Q: The target is UPF0102 protein ED559_09600, from Phycisphaerales.

Target sequence: MLRFLAKDSSVGARGERTAARWLKKQGYRVMGRNVRVGVGEADIVCLAPDKKTIVIVEVKARIALKQDGPRPERNVGCRKQQKLRSVARSVARKLDLEDRPLRIDVVGIEFIENQRKPVVRHHPSAVSG

Starting minibinder: ELYKKEAAFLAIEVDGKRVIDSQEFVVSGFDSDEEVRNAIRSFLVRREGIDPKSKLRVIPVER

In silico complex, binder last:
């Protein structure tokens, strides 16, 4: 029924594709998407532009119903942060990259009513420790 | 009340059929839940081509 919501066209899937393209344009090398490990899944795994740092990217896609006005910031909750740290360590081990610096970023994708182009917000090191 | 939140995860039914199981929407800036539902309808009409007269049910869900 709804193209935007089809399996490979869901808001989440479109958000992840958008984030991956955007990161490539910023000089990141996308190494994998939807990388599964025993404790969870990483949305995007990439190498930072420094060619050393492994970055695990959590993609948050949402639909903004107003074109203008204040945009609330939403932090990653404590339990999700712990999950992302565990996933990041497991990804590094799976890829034999445990000796590399590891960073966890958030990329927000907002699909805005009346706009074709989504807004991308990149929050480097959004999850620490 | 949905409109009092900044954002919420929502399930959406169109004419009794679940079309979104869970999706985060930014719902700030509205004065009522009816305005939020109308904005969601407008988005779906514009982006997904649903009939503007379709019955919409908006259901808050847990992430």
């Amino acid at each position: 029924m709804l193209r935007f919501l089809a399996k490979d066209s869901s808001v989440g899937a479109r958000g992840e594709r958008t984030a991956a393209r955007w990161l490539k344009k910023q000089g990141y090398r996308v190494m994998g998407r939807n990388v599964r490990v025993g404790v969870g899944e990483a949305d995007i795994v990439c190498l930072a532009p420094d060619k050393k740092t492994i970055v695990i990217v959590e993609v948050k896609a949402r639909i903004a119903l107003k074109q203008d006005g204040p945009r609330p910031e939403r932090n990653v909750g404590c339990r999700k942060q712990q999950k992302l740290r565990s996933v990041a360590r497991s990804v590094a081990r799976k890829l034999d990259l445990e000796d590399r610096p590891l960073r966890i970023d958030v990329v927000g994708i907002e699909f805005i009513e009346n706009q074709r182009k989504p807004v991308v917000r990149h929050h480097p090191s959004a999850v620490s420790g | 009340e949905l409109y009092k939140k900044e954002a919420a995860f929502l399930a959406i039914e169109v004419d009794g059929k679940r079309v979104i199981d869970s999706q985060e929407f930014v719902v700030s800036g509205f004065d009522s839940d009816e305005e939020v539902r109308n904005a969601i309808r407008s988005f779906l009409v514009r982006r997904e081509g649903i009939d503007p007269k379709s019955k919409l049910r908006v259901i808050p869900v847990e992430r």

A: All structures and binding effects here are computed predictions, untested by experiment.

Q: If V to I at position 26 and R to H at position 47 go into the binder, is the modelled complex more or less stable?

A: Binder V26 touches target R62 and A64, while R47 hydrogen-bonds to the target backbone at I112 and Q115. The complex is predicted to be more stable, so both mutations stay. I26 also reaches target R71, and H47 bonds to the backbone of target I112 and E113. The larger isoleucine may pack better, but either mutation could be responsible.

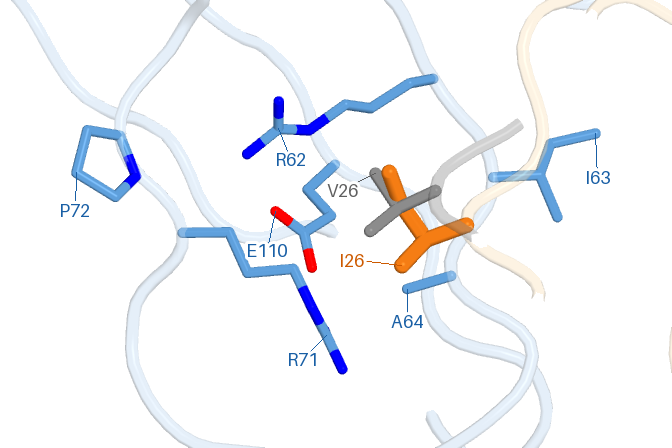
V to I at position 26 near target R62, A64 and R71, with the old side chain gray, the new orange and target residues blue. Only one of the repeated predictions is pictured each time, with dashes for its possible hydrogen bonds; only those that persist from model to model count as bonds in the text.

Q: Comment on whether I to M at position 26 with E to Y at position 48 favours predicted binding.

A: I26 lies against target R62, A64 and R71; E48 forms a salt bridge with target R14. Predicted binding is about the same, and neither is kept. M26 loses target R71 and Y48 only grazes the target, so the contacts don't explain the tie.

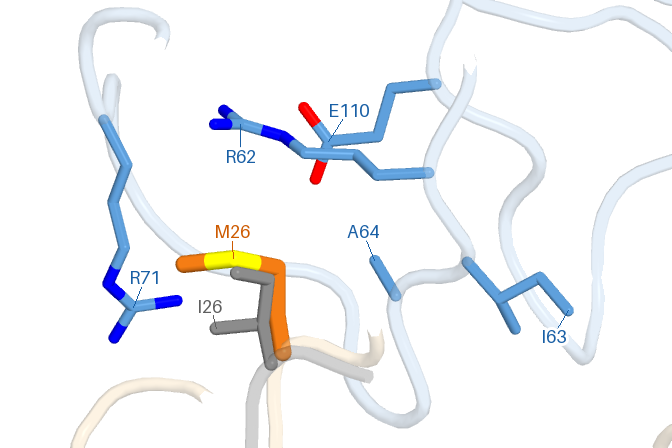
I to M at position 26, near target R62, A64 and R71.

Q: Tell me what A to S at position 7, V to Y at position 36 and F to Y at position 43 do to predicted affinity.

A: A7 and V36 skim target R74 and L65 respectively; F43 rests on target I63, F111 and E113. They lower predicted affinity sharply and are dropped. S7 bonds to target R74, but Y43 loses target F111 and E113. Its hydroxyl may suit this largely nonpolar patch poorly.

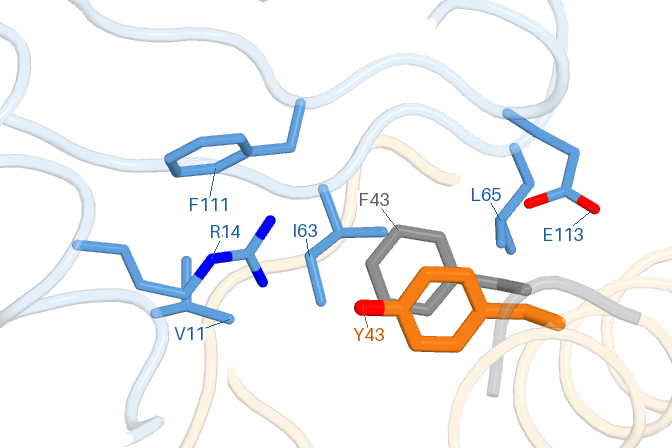
F to Y at position 43, near target I63, F111 and E113.

Q: What's the binding verdict on V to I at position 36, R to F at position 46 and E to D at position 48?

A: V36 grazes target L65, R46 engages target E113 and N114, and E48 pairs with target R14. Favorable: predicted binding is stronger, and all three carry forward. I36 remains peripheral, F46 lies along target N114, Q115 and R116, and D48 meets target L5. The ring's broad contact with that loop may help, though its effect isn't isolated.

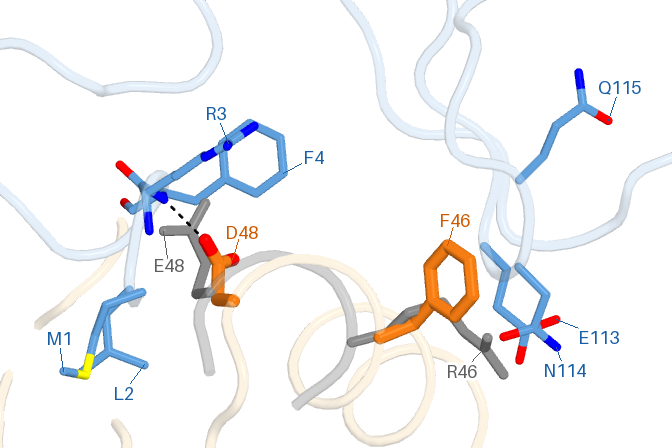
R to F at position 46 and E to D at position 48, with target F4, N114 and Q115.

Q: How do I to Q at position 26 and A to N at position 39 alter recognition of the target?

A: I26 contacts target R62, A64, R71 and P72; A39 touches target L65. Predicted recognition worsens greatly, so both are discarded. No reliable bound arrangement emerges, perhaps because polar amides replace two nonpolar contacts.

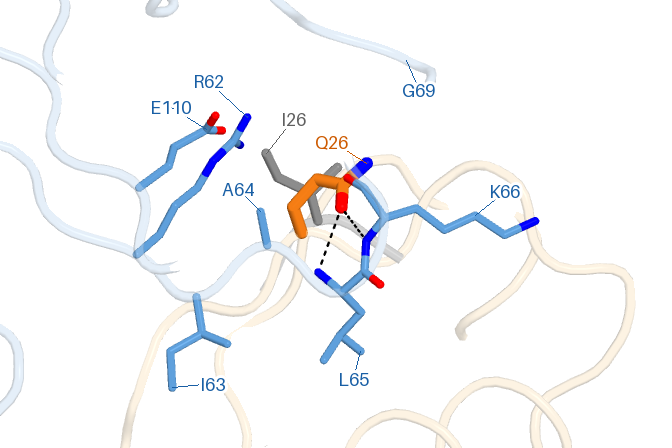
I to Q at position 26, with target R62 and A64.

Q: Which direction does predicted affinity move with I to V at position 26 and H to N at position 47?

A: I26 has those same four neighbours, and H47 bonds to the backbone of target I112 and Q115. Predicted affinity moves steeply downward; neither stays. V26 loses target P72, and N47 shifts to target R3 and F4. Losing histidine's hydrogen bonds plausibly contributes.

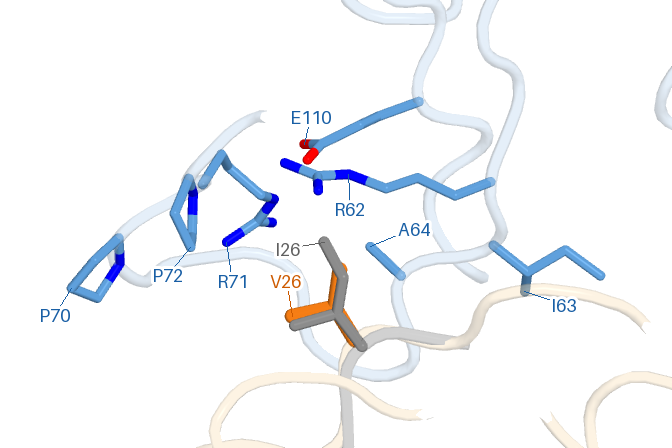
I to V at position 26, near target R62, R71 and P72.

Q: With A to L at position 7 and F to Q at position 25, is the modelled complex more or less stable?

A: A7 brushes target P72, while F25 sits against target I63 and L65. The prediction is much less stable, and the pair is rejected. The binder's placement becomes uncertain, possibly because glutamine cannot replace a ring covering two hydrophobic side chains.

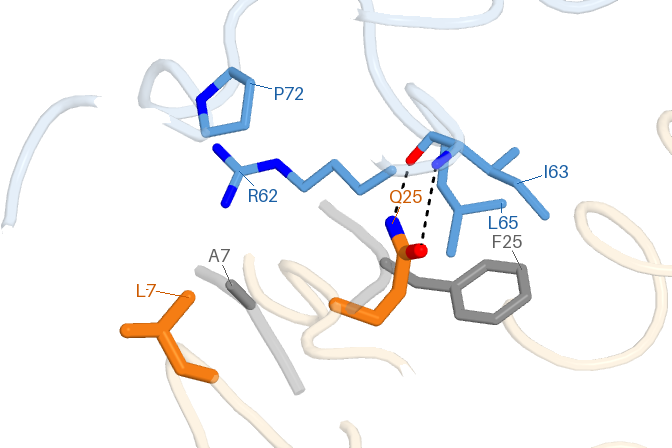
F to Q at position 25 and A to L at position 7, with target I63, L65 and P72.

Q: Do S to E at position 42 and I to E at position 50 favour or disfavour predicted binding?

A: S42 hydrogen-bonds to target E113 and N114; I50 has no consistent target partner. They disfavour predicted binding and are dropped. E42 hardly meets target E113, and E50 finds no steady partner. Repulsion between like charges is a possible cause.

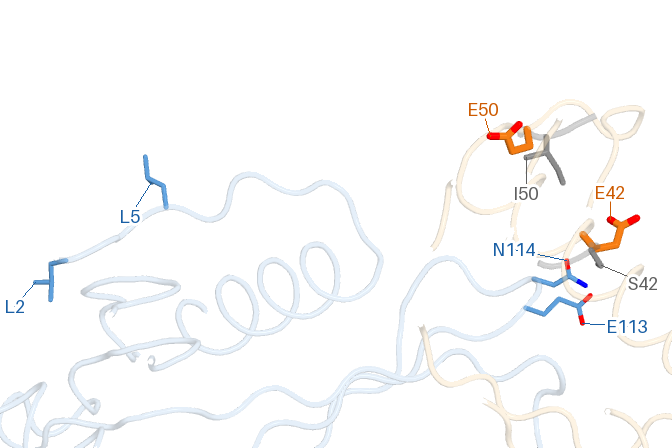
S to E at position 42 and I to E at position 50, with target L2 and E113.

Q: What do E to M at position 6 and F to W at position 43 do to predicted affinity?

A: E6 touches target P72; F43 contacts target I63, F111, I112 and E113. They raise predicted affinity, giving the best design so far. M6 spans target P70 and P72, while W43 adds target L65 and a hydrogen bond to the backbone of target F111. Both may help: methionine suits proline rings, and tryptophan combines a broad face with an NH donor.

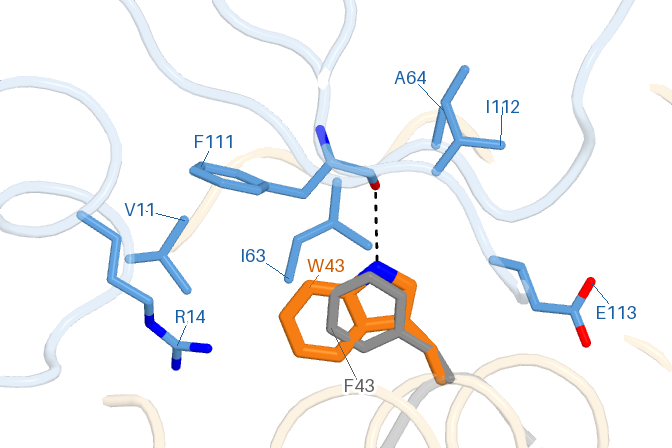
F to W at position 43, near target I63, F111 and E113.

Q: What's the verdict on A to G at position 39 and G to E at position 49?

A: A39 rests on target L65, and G49 skims target R3. Unfavorable: predicted binding is far weaker, so neither stays. E49 gains target F4, but G39 nearly loses target L65. Glycine removes a packing methyl group and may also loosen the binder's helix.

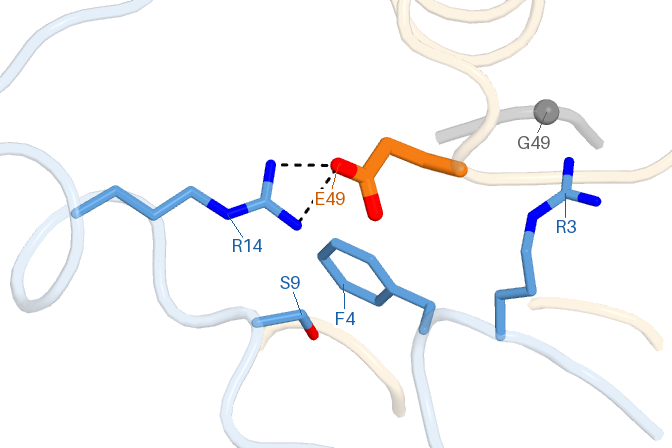
G to E at position 49, near target R3 and F4.

Q: How does recognition change with I to V at position 26 and H to L at position 47?

A: I26 pairs with the backbone of target I63 and L65; H47 bonds to target R3, I112 and Q115. Modelled recognition is much worse, and both are rejected. V26 loses the bond to target L65, and L47 only brushes target R3 and F4. Leucine's side chain cannot hydrogen-bond, which may matter here.

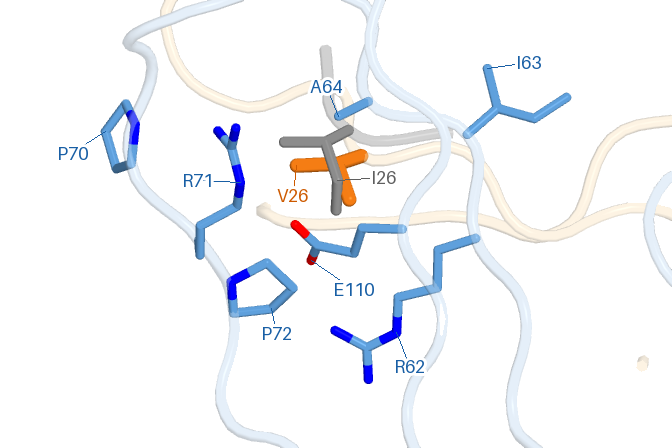
I to V at position 26, near target I63, A64 and P72.

Q: Which way does predicted affinity go with Q to I at position 23, I to T at position 26 and D to E at position 48?

A: Q23 bonds to the backbone of target A61, I26 reaches target R71 and P72, and D48 pairs with target R14. Predicted affinity goes far downward; none is kept. E48 retains the salt bridge, but I23 and T26 lose those contacts, making them the likelier causes.

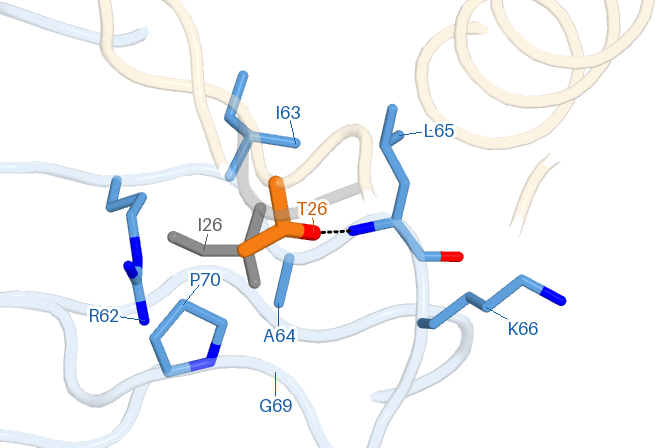
I to T at position 26, near target R62, A64 and P70.

Q: Would Q to I at position 23 and H to R at position 47 make the modelled complex more or less stable?

A: Q23 bonds to target A61, and H47 to target R3, I112 and Q115. The complex is predicted to be far less stable, so both are dropped. With no dependable pose, the loss of those bonds is only a possible explanation.

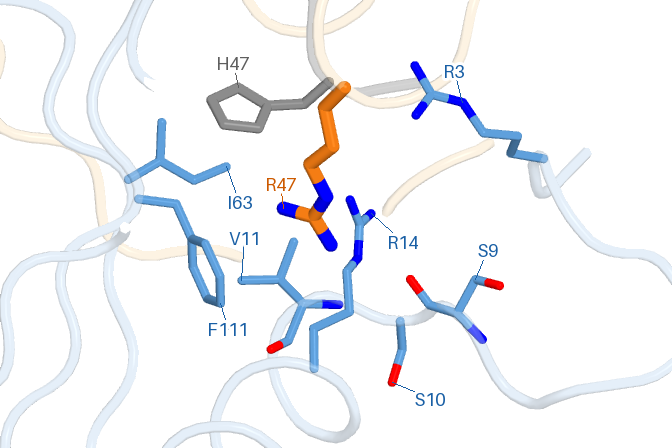
H to R at position 47, overlaid on the earlier design's pose, near target R3, R14 and F111.

Q: Comment on whether Q to Y at position 23 with A to V at position 39 favours predicted binding.

A: Q23 nestles against target V11 and I63, and A39 against target L65. The pair strongly disfavours predicted binding and is discarded. The binder cannot be placed confidently; larger side chains may crowd these sites.

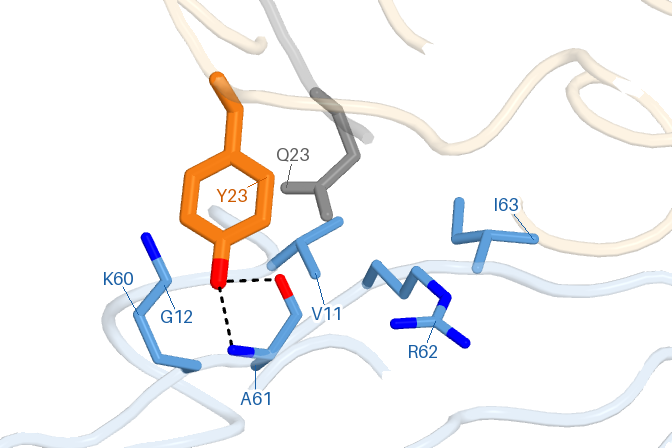
Q to Y at position 23, with target V11, A61 and I63.

Q: Tell me what I to L at position 20, F to Y at position 25 and I to K at position 40 do to predicted affinity.

A: I20 grazes target I63, F25 covers target I63 and L65, and I40 also meets that leucine. They lower predicted affinity greatly, and none stays. The pose is unreliable, but a hydroxyl and a charge probably suit this hydrophobic patch poorly.

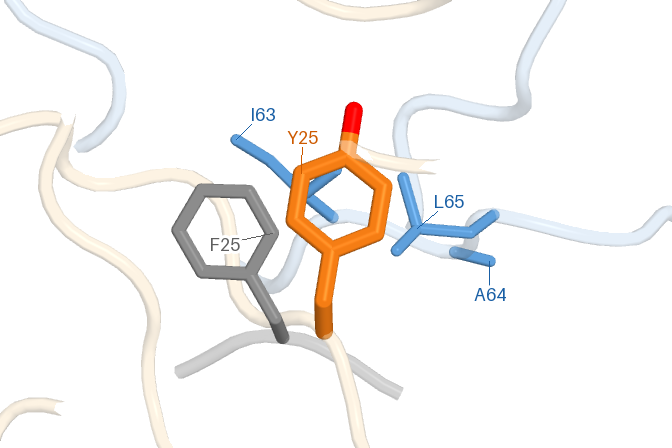
F to Y at position 25, overlaid on the earlier design's pose, near target I63 and L65.

Q: What's the binding verdict on V to L at position 19 and F to Y at position 30?

A: V19 lacks a steady target contact; F30 lies against target L65 and K66. Indifferent: predicted binding hardly changes, so the best design so far stands. L19 skims target M1, while Y30 keeps the ring's contacts and bonds to the backbone of target L65. The preserved packing may matter more than the added bond.

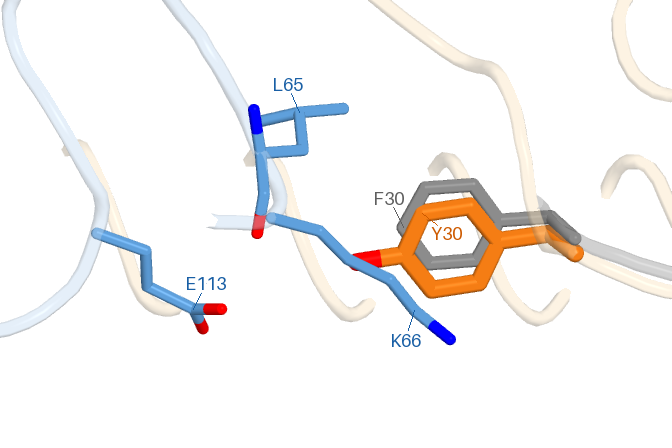
F to Y at position 30, near target L65 and K66.

Q: How do I to Q at position 26 and F to N at position 46 alter recognition?

A: I26 touches target R62, A64, R71 and P72; F46 covers target N114 through R116. Predicted recognition worsens, and neither is kept. Q26 loses target R62, P72 and the backbone bond to target L65, while N46 only bonds to target N114. Reduced packing is the likely cost.

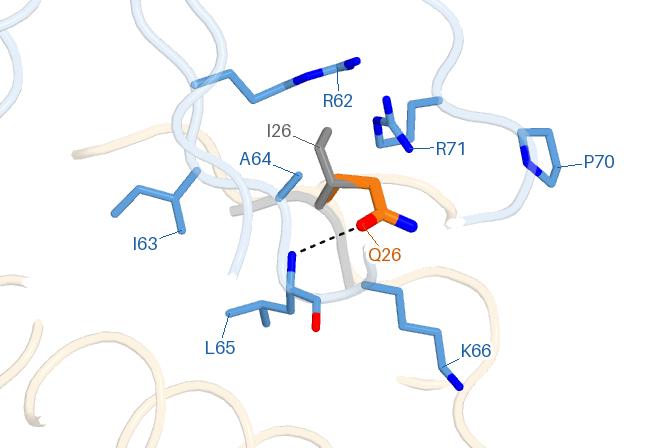
I to Q at position 26, near target R62, A64 and R71.

Q: Which direction does predicted affinity move with I to L at position 36 and S to A at position 42?

A: I36 brushes target L65, and S42 hydrogen-bonds to target E113. Predicted affinity moves downward, so the variant is dropped. L36 remains marginal, while A42 has no steady target contact, suggesting that serine's hydroxyl is useful.

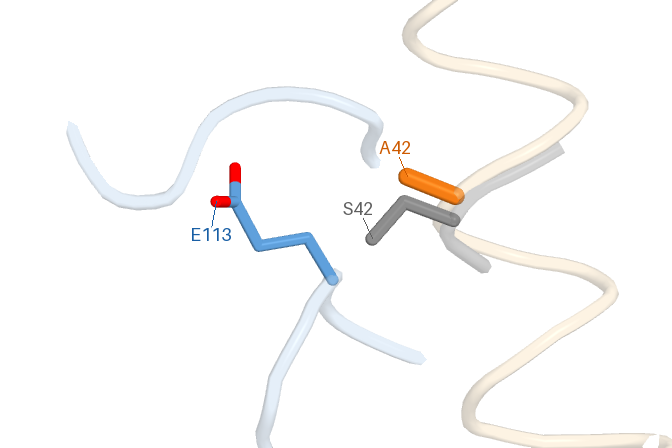
S to A at position 42, near target E113.

Q: With M to F at position 6, S to M at position 28 and F to Q at position 30, is the modelled complex more or less stable?

A: M6 touches target P70 and P72, S28 bonds to the backbone of target P70, and F30 covers target L65 and K66. It is predicted to be much less stable; all three are rejected. No trustworthy pose results, possibly because the fit along this target loop is disrupted.

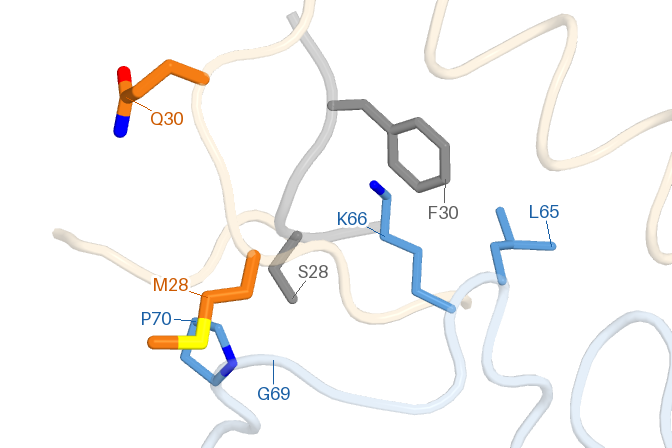
S to M at position 28 and F to Q at position 30, overlaid on the earlier design's pose, near target L65, K66 and P70.

Q: Which design is best overall?

A: The binder carrying M6, I26, I36, W43, F46, H47 and D48. It is predicted to bind far better than the start, with a confidently modelled interface.

Final sequence: ELYKKMAAFLAIEVDGKRVIDSQEFIVSGFDSDEEIRNAIRSWLVFHDGIDPKSKLRVIPVER

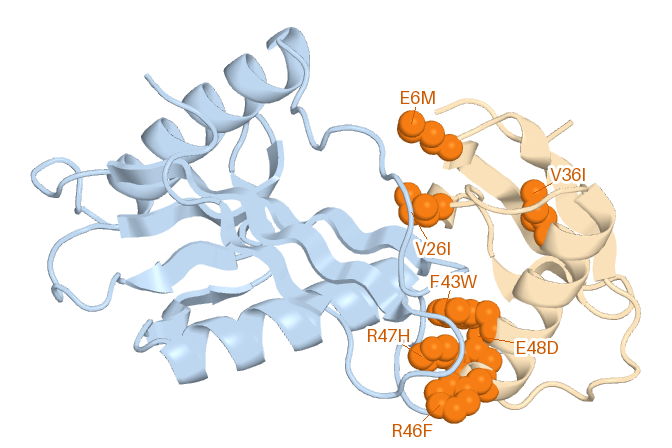
The final complex, with the target pale blue, the binder pale orange and side chains changed from the start as orange spheres.

Q: What does this target want from a binder?

A: The predictions favour a strand whose positions 24 and 26 pair with the backbone of target I63 and L65, with isoleucine at 26. Nonpolar binder residues F25, F30, A39, I40 and W43 surround target L65, while M6 and S28 meet the loop at target P70. Binder F46 lays a ring along target N114 through R116, and Q23, S42, W43 and H47 supply hydrogen bonds. Methionine at 26 and tyrosine at 30 appear tolerated.

They disfavour polar replacements at binder positions 25, 26 and 40, tyrosine at 43, glutamate or alanine at 42, and the replacements tried for Q23, A39 and H47. Since every variant combines mutations, these individual preferences remain inferences.